Q: How does a binder cover a surface where oily leucines and aromatic rings sit beside charged side chains? The target is a DprA winged helix domain-containing protein from Nitrospirota, and the binder is a nanobody.

Target sequence: MNIRQDERDDASMSNRRLLELLRERGPQTLDHLCAISELGWSQVLLAVDRLSRTREVVLHLIGPCEYHVSLTGADR

Starting nanobody: QVQLVESGGGVVQPGRSLRLSCAASGFTSSVVQSGWYRQAPGKQRELVASIMMLSGKLNYADSVKGRFTISRDNSKNTMYLQMNSLKPEDTAVYYCATFRVSDHTLRFYWGQGTQVTVSS

Modelled complex:
């Protein structure tokens, strides 16, 4: 019986949601990720922190104080 | 390097106000979001207020909306939390915090904290 950990881990759910969005839509700004996800802004930022630390996503400067988030290795 | 130092905490009576300051060194174009968190004894650390650097968008916890105001003075590289109508439930250690991009990664940092105690 293992339904609780798989379904109730908010960090795991947030990570999966962001990866799905980036796979479907390509690179996104942090502001747009907050707008198109059904997550709060803090969950988005913490998820990007976690995912960038594991190198599943990367951030690139695209303007003054503006970054986009993309999947690592999906630059093509 | 980013260094965050909080100040302005203390002991006050219910209904009074305090203003917290967060002095930062190393705040650069790499900072994407800054904010205040708090941790009460025996509880998990929670978000209080934040500001997105690019858009200027502000966010507050429901429990502090209308009472607390986050602001920033870019000329002094300082962030503030104005806390009005303080309640005993606001008693906690308050931390300023920031998300910064370094080496293509987003990183979360926070300072040592400042104690706020609201009691008669």
């Amino acid at each position: 019986m293992n339904i609780r950990q798989d379904e109730r881990d908010d960090a795991s759910m947030s990570n999966r949601r962001l990866l799905e969005l980036l796979r479907e839509r390509g690179p996104q700004t942090l502001d747009h990720l907050c707008a198109i996800s059904e997550l709060g802004w803090s969950q988005v930022l913490l998820a990007v922190d976690r995912l960038s630390r594991t190198r599943e996503v990367v951030l690139h400067l695209i303007g003054p104080c503006e970054y986009h988030v993309s999947l690592t290795g999906a630059d093509r | 390097q980013v260094q965050l130092v909080e100040s302005g905490g203390g002991v006050v009576q219910p209904g009074r106000s305090l203003r917290l300051s967060c002095a930062a060194s190393g705040f650069t174009s790499s900072v994407v979001q800054s904010g205040w968190y708090r941790q009460a004894p025996g509880k998990q650390r929670e978000l209080v207020a934040s500001i997105m650097m690019l858009s200027g968008k502000l966010n507050y916890a429901d429990s502090v909306k209308g009472r607390f105001t986050i602001s920033r003075d870019n000329s002094k590289n300082t962030m503030y939390l104005q806390m009005n109508s303080l309640k005993p439930e606001d008693t906690a250690v308050y931390y300023c915090a920031t998300f910064r991009v370094s080496d293509h990664t987003l990183r979360f940092y926070w300072g040592q904290g400042t104690q706020v105690t609201v009691s008669s």

A: It has to bury nonpolar surface while leaving charges with water or a partner. Nothing here is measured in a lab; structures and outcomes alike are computed predictions. Each variant is built on the incumbent, the best nanobody so far, and compared with it. Numbering is sequential along each chain, with no antibody scheme.

Q: True or false: S to T at position 50, in CDR2, is predicted to favor binding.

A: False; predicted binding is about the same, so the incumbent stays. Neither side chain makes steady contact. Binder Y37 and F108 pick up target I3, while binder N59 loses its packing against target W41.

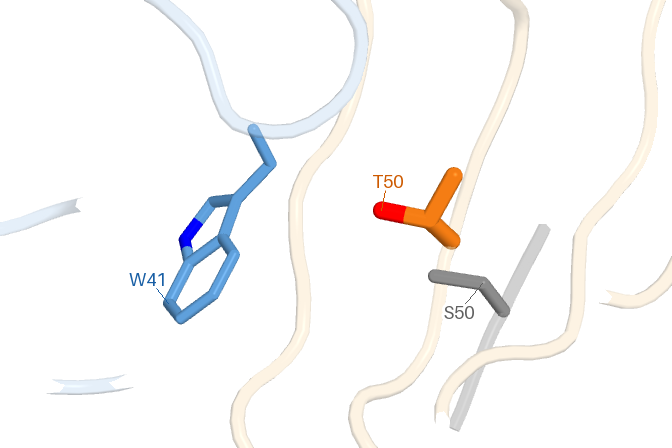
S to T at position 50 near target W41, with the old side chain gray, the new one orange and target residues blue. Dashes in these pictures mark polar contacts in a single prediction; the text follows the consensus of the predictions, so the two can differ.

Q: Suppose S to M at position 30, in CDR1, and S to M at position 50 are both present. Is this a poorer binder?

A: Yes, a poorer one is predicted. Binder S30 only grazes target Y67, and S50 has no steady partner, yet the variant cannot be placed confidently. Added bulk may be responsible, at either position.

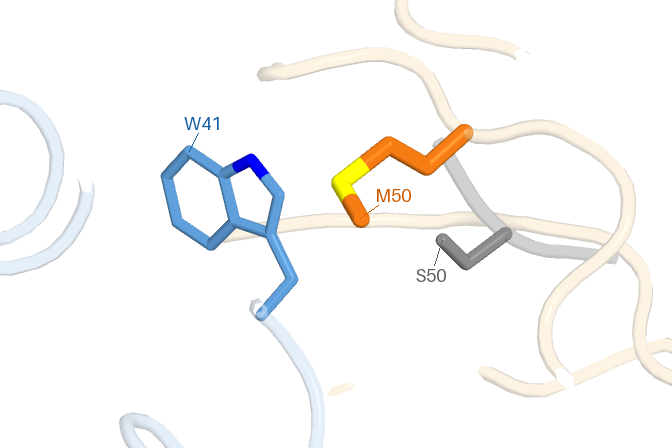
S to M at position 50, with target W41.

Q: With N to V at position 59, in CDR2, does the nanobody hold on as well?

A: Yes, about as well in the model, and the mutation is not kept. Valine still rests against target W41 without asparagine's hydrogen bond to it, suggesting that bond adds little.

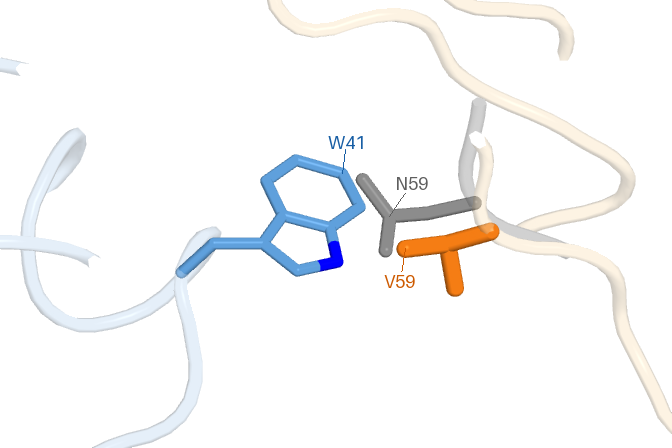
N to V at position 59, with target W41.

Q: Is R to K at position 107, in CDR3, likely to hurt the interaction?

A: Yes, it is predicted to hurt. Arginine forms a salt bridge with target D49 and lies against target R53 despite their like charges. Lysine keeps the charge but gives no reliable pose, so arginine's reach or flat tip may matter.

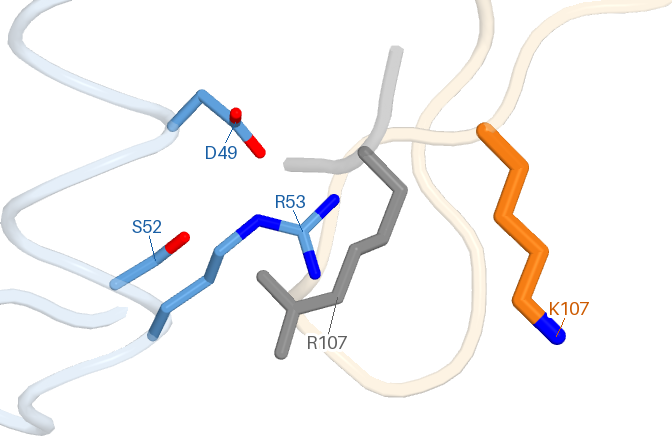
R to K at position 107, with target D49, S52 and R53.

Q: Would F to W at position 99 plus V to I at position 101 disrupt binding?

A: Yes, predicted binding weakens. In CDR3, F99 covers target L45 and L46, and V101 meets target L59 and Y67. Larger replacements may crowd these patches, but the pose is uncertain and the two effects cannot be separated.

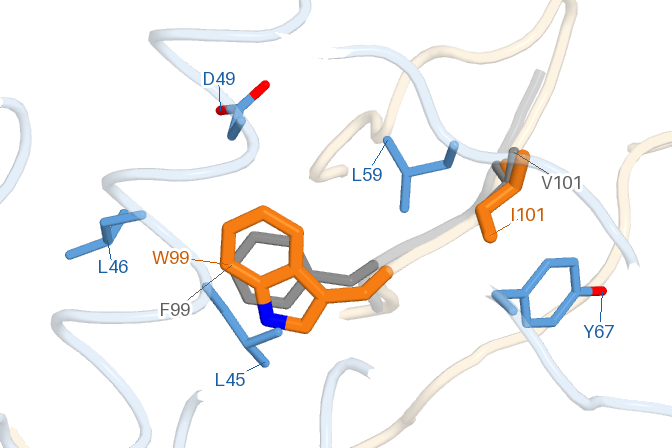
F to W at position 99 and V to I at position 101, with target L45, L46, L59 and Y67.

Q: True or false: with S to R at position 55 and R to E at position 107, predicted binding falls below the incumbent's.

A: True, it is predicted to bind less well. S55, in CDR2, only brushes target D31. Glutamate at 107 could repel target D49, arginine's salt-bridge partner, though with paired mutations and no dependable pose that remains an inference.

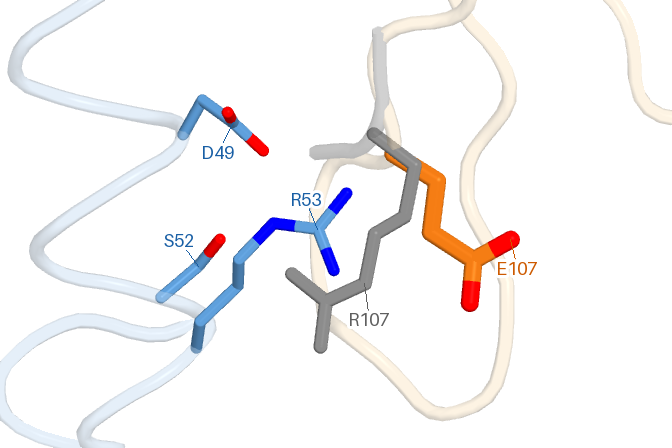
R to E at position 107, with target D49, S52 and R53.

Q: True or false: F to V at position 108, in CDR3, is predicted to favor binding.

A: True, and this variant becomes the incumbent. Phenylalanine hardly reaches target D49, whereas valine's backbone hydrogen-bonds to it. The smaller side chain may let the main chain settle closer. Binder N59 loses its packing against target W41.

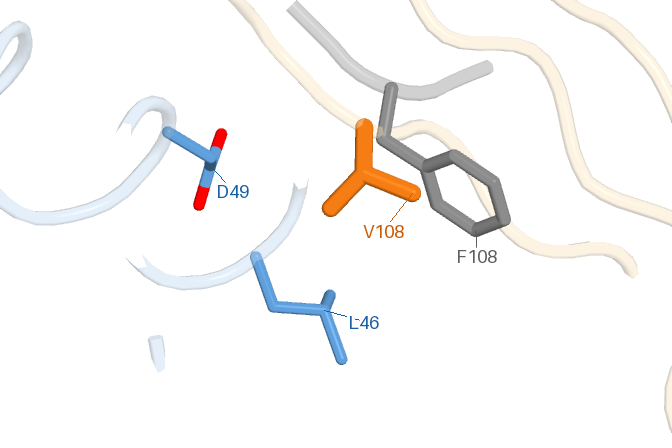
F to V at position 108, with target L46 and D49.

Q: Suppose L to I at position 54, in CDR2, is present. Does binding suffer?

A: No, it is modelled as about equal, and leucine stays. Both isomers lie against target C65 and E66, which seem indifferent to where the side chain branches.

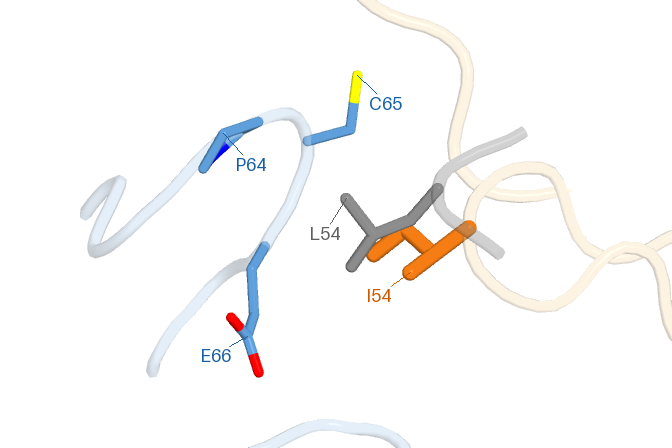
L to I at position 54, with target P64, C65 and E66.

Q: Does the variant with L to K at position 106 still hold on as well?

A: No, its predicted hold is far weaker. This CDR3 leucine nestles among target L45, V48, D49 and L59, with its backbone hydrogen-bonded to target S52. Lysine yields no trustworthy pose, plausibly because burying a charge among mostly oily neighbors is costly.

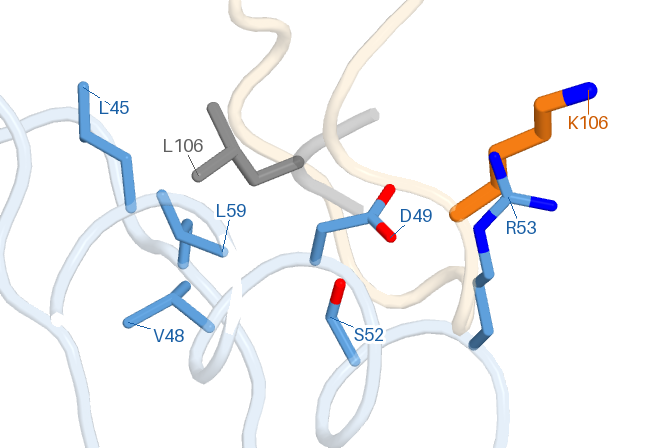
L to K at position 106, laid onto the earlier design's pose, with target L45, V48, D49, S52 and L59.

Q: Is R to Q at position 107 likely to hurt?

A: Yes, binding is expected to weaken. In this incumbent, arginine lacks the salt bridge to target D49 but still leans on target R53. Glutamine only skims D49, so removing the like charge apparently fails to repay the lost packing.

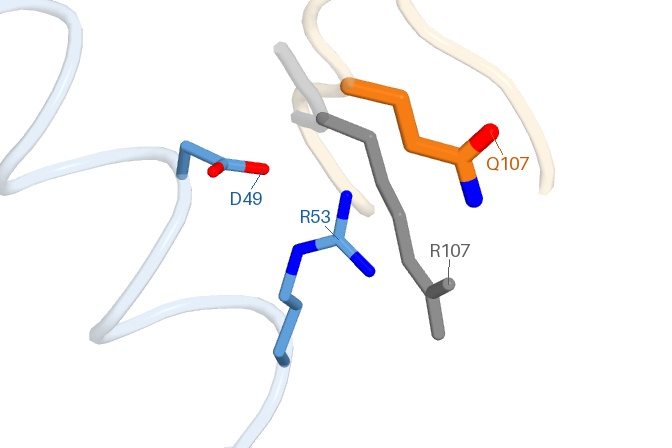
R to Q at position 107, with target D49 and R53.

Q: Would Q to G at position 33, in CDR1, disrupt binding?

A: No, it greatly enhances predicted binding, giving a new incumbent. Glutamine rests on target L45, while glycine scarcely touches target W41. However, binder L47, S50 and F99 all gain contact with W41, although binder L106 loses target L45. Removing the side chain seems to make room for the target's tryptophan.

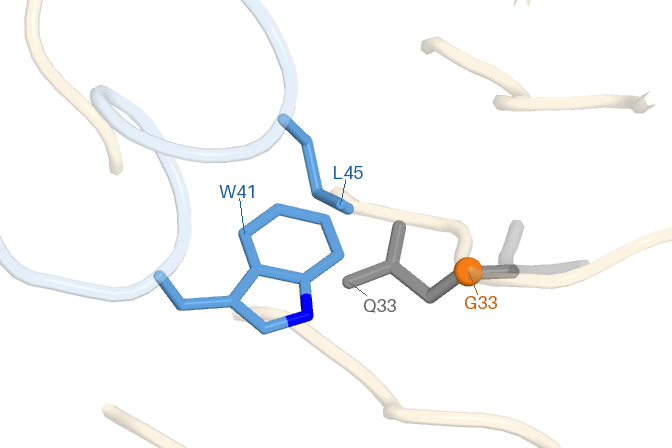
Q to G at position 33, with target W41 and L45.

Q: True or false: with S to G at position 30 and M to K at position 52, predicted binding declines.

A: False; it is predicted to improve, and both mutations carry forward. Glycine gives up serine's hydrogen bond and packing with target Y67. In CDR2, methionine touches target L30, D31 and W41; lysine keeps W41 and forms a salt bridge with D31. Binder L47 loses target W41, and binder L54 loses target E66. The charge pair may outweigh these losses, but neither mutation is isolated.

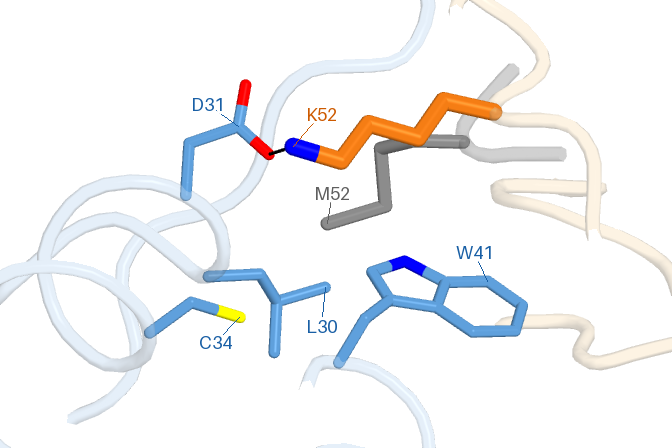
M to K at position 52, with target L30, D31, C34 and W41.

Q: True or false: K to W at position 52 is expected to favor binding.

A: True, and tryptophan joins the incumbent. The salt bridge goes, but the broad indole ring spreads across target L30, D31, C34, W41 and L45, which apparently counts for more. Binder L47 and L54 regain their lost contacts, binder T105 reaches target R53, and binder L106 leaves target L30 and D49.

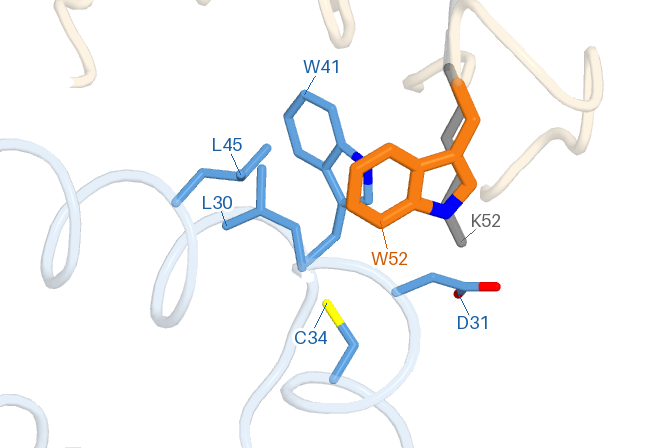
K to W at position 52, with target L30, D31, C34, W41 and L45.

Q: Suppose F to M at position 99 is present. Is the nanobody a poorer binder?

A: Yes, far poorer by prediction. Phenylalanine spans target W41, L45 and L46, while methionine retains only L45. A flexible chain seems a poor substitute for the flat ring, even though binder L106 recovers target L30 and D49.

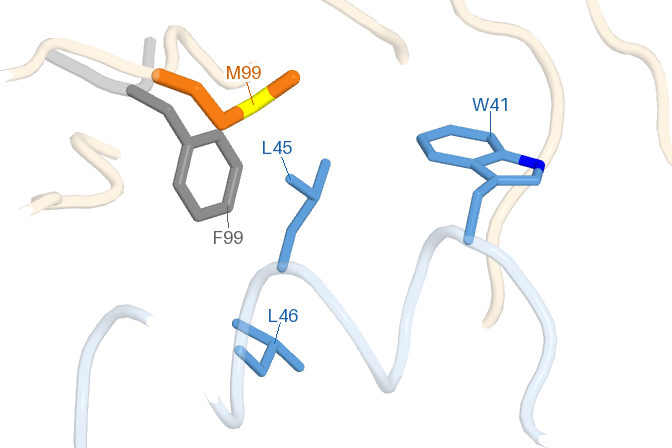
F to M at position 99, with target W41, L45 and L46.

Q: With V to W at position 101, does it hold on as well as before?

A: No, it is predicted to hold far less well. Valine fits against L59 and Y67 on the target's strands. Tryptophan is probably too large there, though no confident structure is available to show a clash.

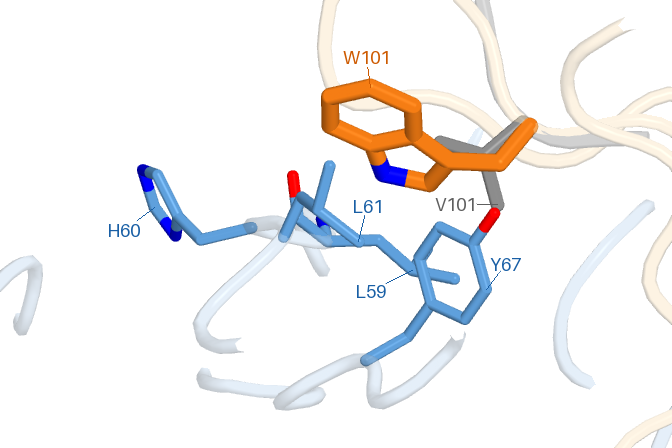
V to W at position 101, with target L59, H60, L61 and Y67.

Q: Are V to M at position 32 and F to L at position 99 together likely to hurt?

A: Yes, the predicted loss is large. V32, in CDR1, contacts target L30 and Y67, where methionine may be too long, and leucine at 99 removes the ring beside target W41. The variant has no clear placement, and either mutation could be responsible.

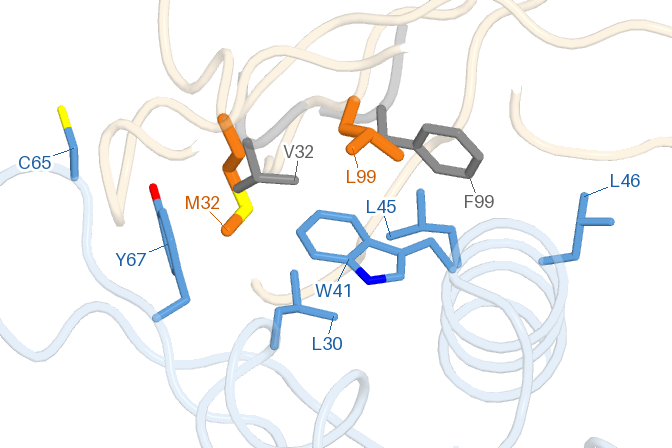
V to M at position 32 and F to L at position 99, with target L30, W41, L45, L46 and Y67.

Q: Would W to Y at position 52 disrupt binding?

A: Yes, severely in the model. Tyrosine hydrogen-bonds to target D31 and still touches W41, but gives up target L30, C34 and L45. The pose shifts: binder L47 and F99 lose target W41 and binder L54 loses target E66, while binder V32 and L106 gain target L45 and D49, respectively. The hydrogen bond apparently cannot replace the larger ring's coverage.

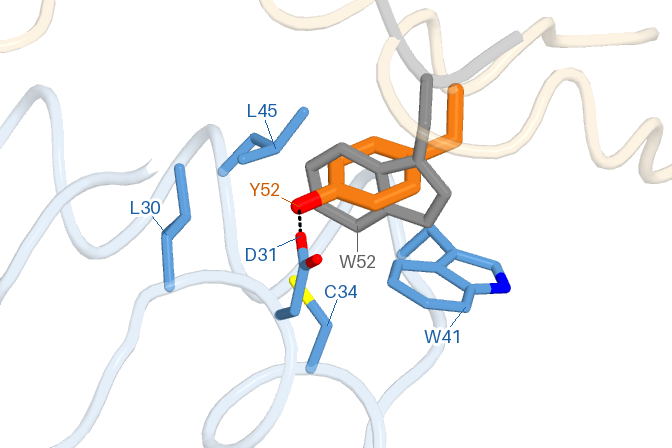
W to Y at position 52, with target L30, D31, C34, W41 and L45.

Q: True or false: on the present incumbent, S to T at position 50 lowers predicted binding.

A: True, by a large margin. Serine now sits against target W41, whereas threonine makes no steady contact. Binder L47 also loses W41 and binder V108 loses target L46, though binder L106 gains target D49. The extra methyl, harmless in the starting design, probably has no room now that this region fits closely.

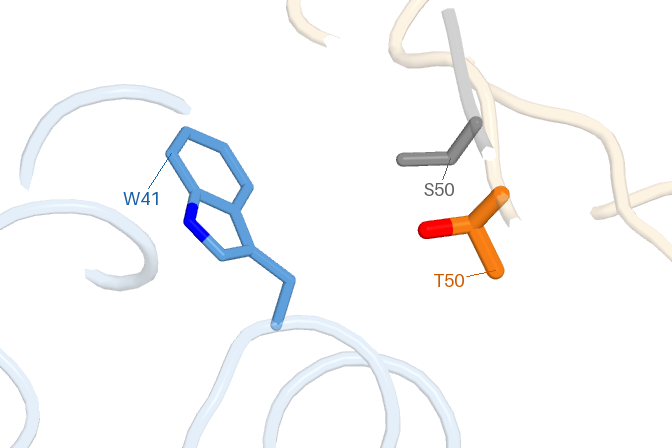
S to T at position 50, with target W41.

Q: True or false: R to Y at position 107 is predicted to favor binding.

A: False; predicted binding drops sharply. Tyrosine loses arginine's contact with target R53 and merely grazes target D49. Arginine's shape may suit this spot, but the contacts do not explain so large a drop.

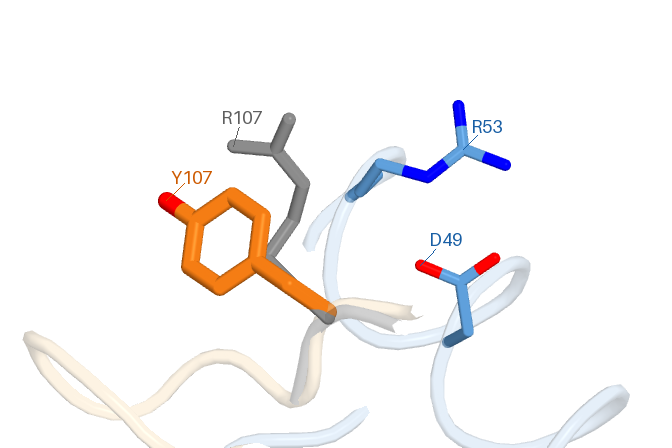
R to Y at position 107, with target D49 and R53.

Q: Which design comes out best overall?

A: The one carrying S to G at position 30, Q to G at position 33, M to W at position 52 and F to V at position 108. It is predicted to bind far better than the start, with a confidently modelled interface.

Final nanobody: QVQLVESGGGVVQPGRSLRLSCAASGFTSGVVGSGWYRQAPGKQRELVASIWMLSGKLNYADSVKGRFTISRDNSKNTMYLQMNSLKPEDTAVYYCATFRVSDHTLRVYWGQGTQVTVSS

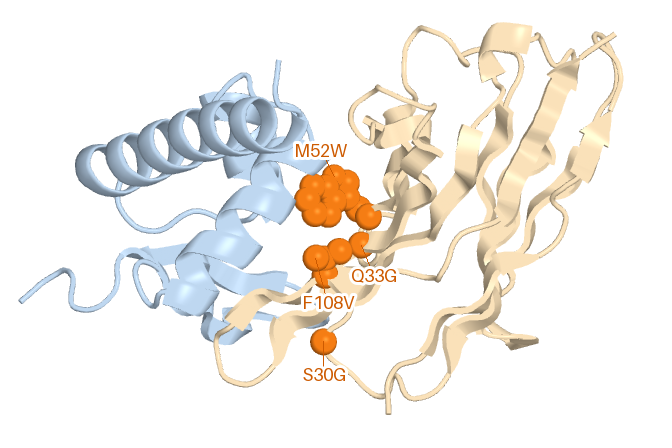
The whole final complex, with the target pale blue, the binder pale orange and side chains that differ from the start as orange spheres.

Q: What does this target want from a binder?

A: The predictions favor a close fit around target W41 and L45: tryptophan at binder position 52 and phenylalanine at 99, with glycine at 33 and serine at 50 apparently leaving room. Compact binder valines at 32 and 101 meet target Y67, and binder L106 covers target L45, V48 and L59.

They also favor arginine at binder position 107 and valine at 108. Backbone hydrogen bonds join binder H104, L106 and V108 to target L59, S52 and D49, respectively, and framework Y37 hydrogen-bonds to target S42.

Binder positions 54 and 59 tolerate the modest swaps tried. The predictions argue against a positive charge at 106, a bulky ring at 101, methionine at 99, tyrosine at 52, replacing R107, and even an extra methyl at 50 once it lies against target W41.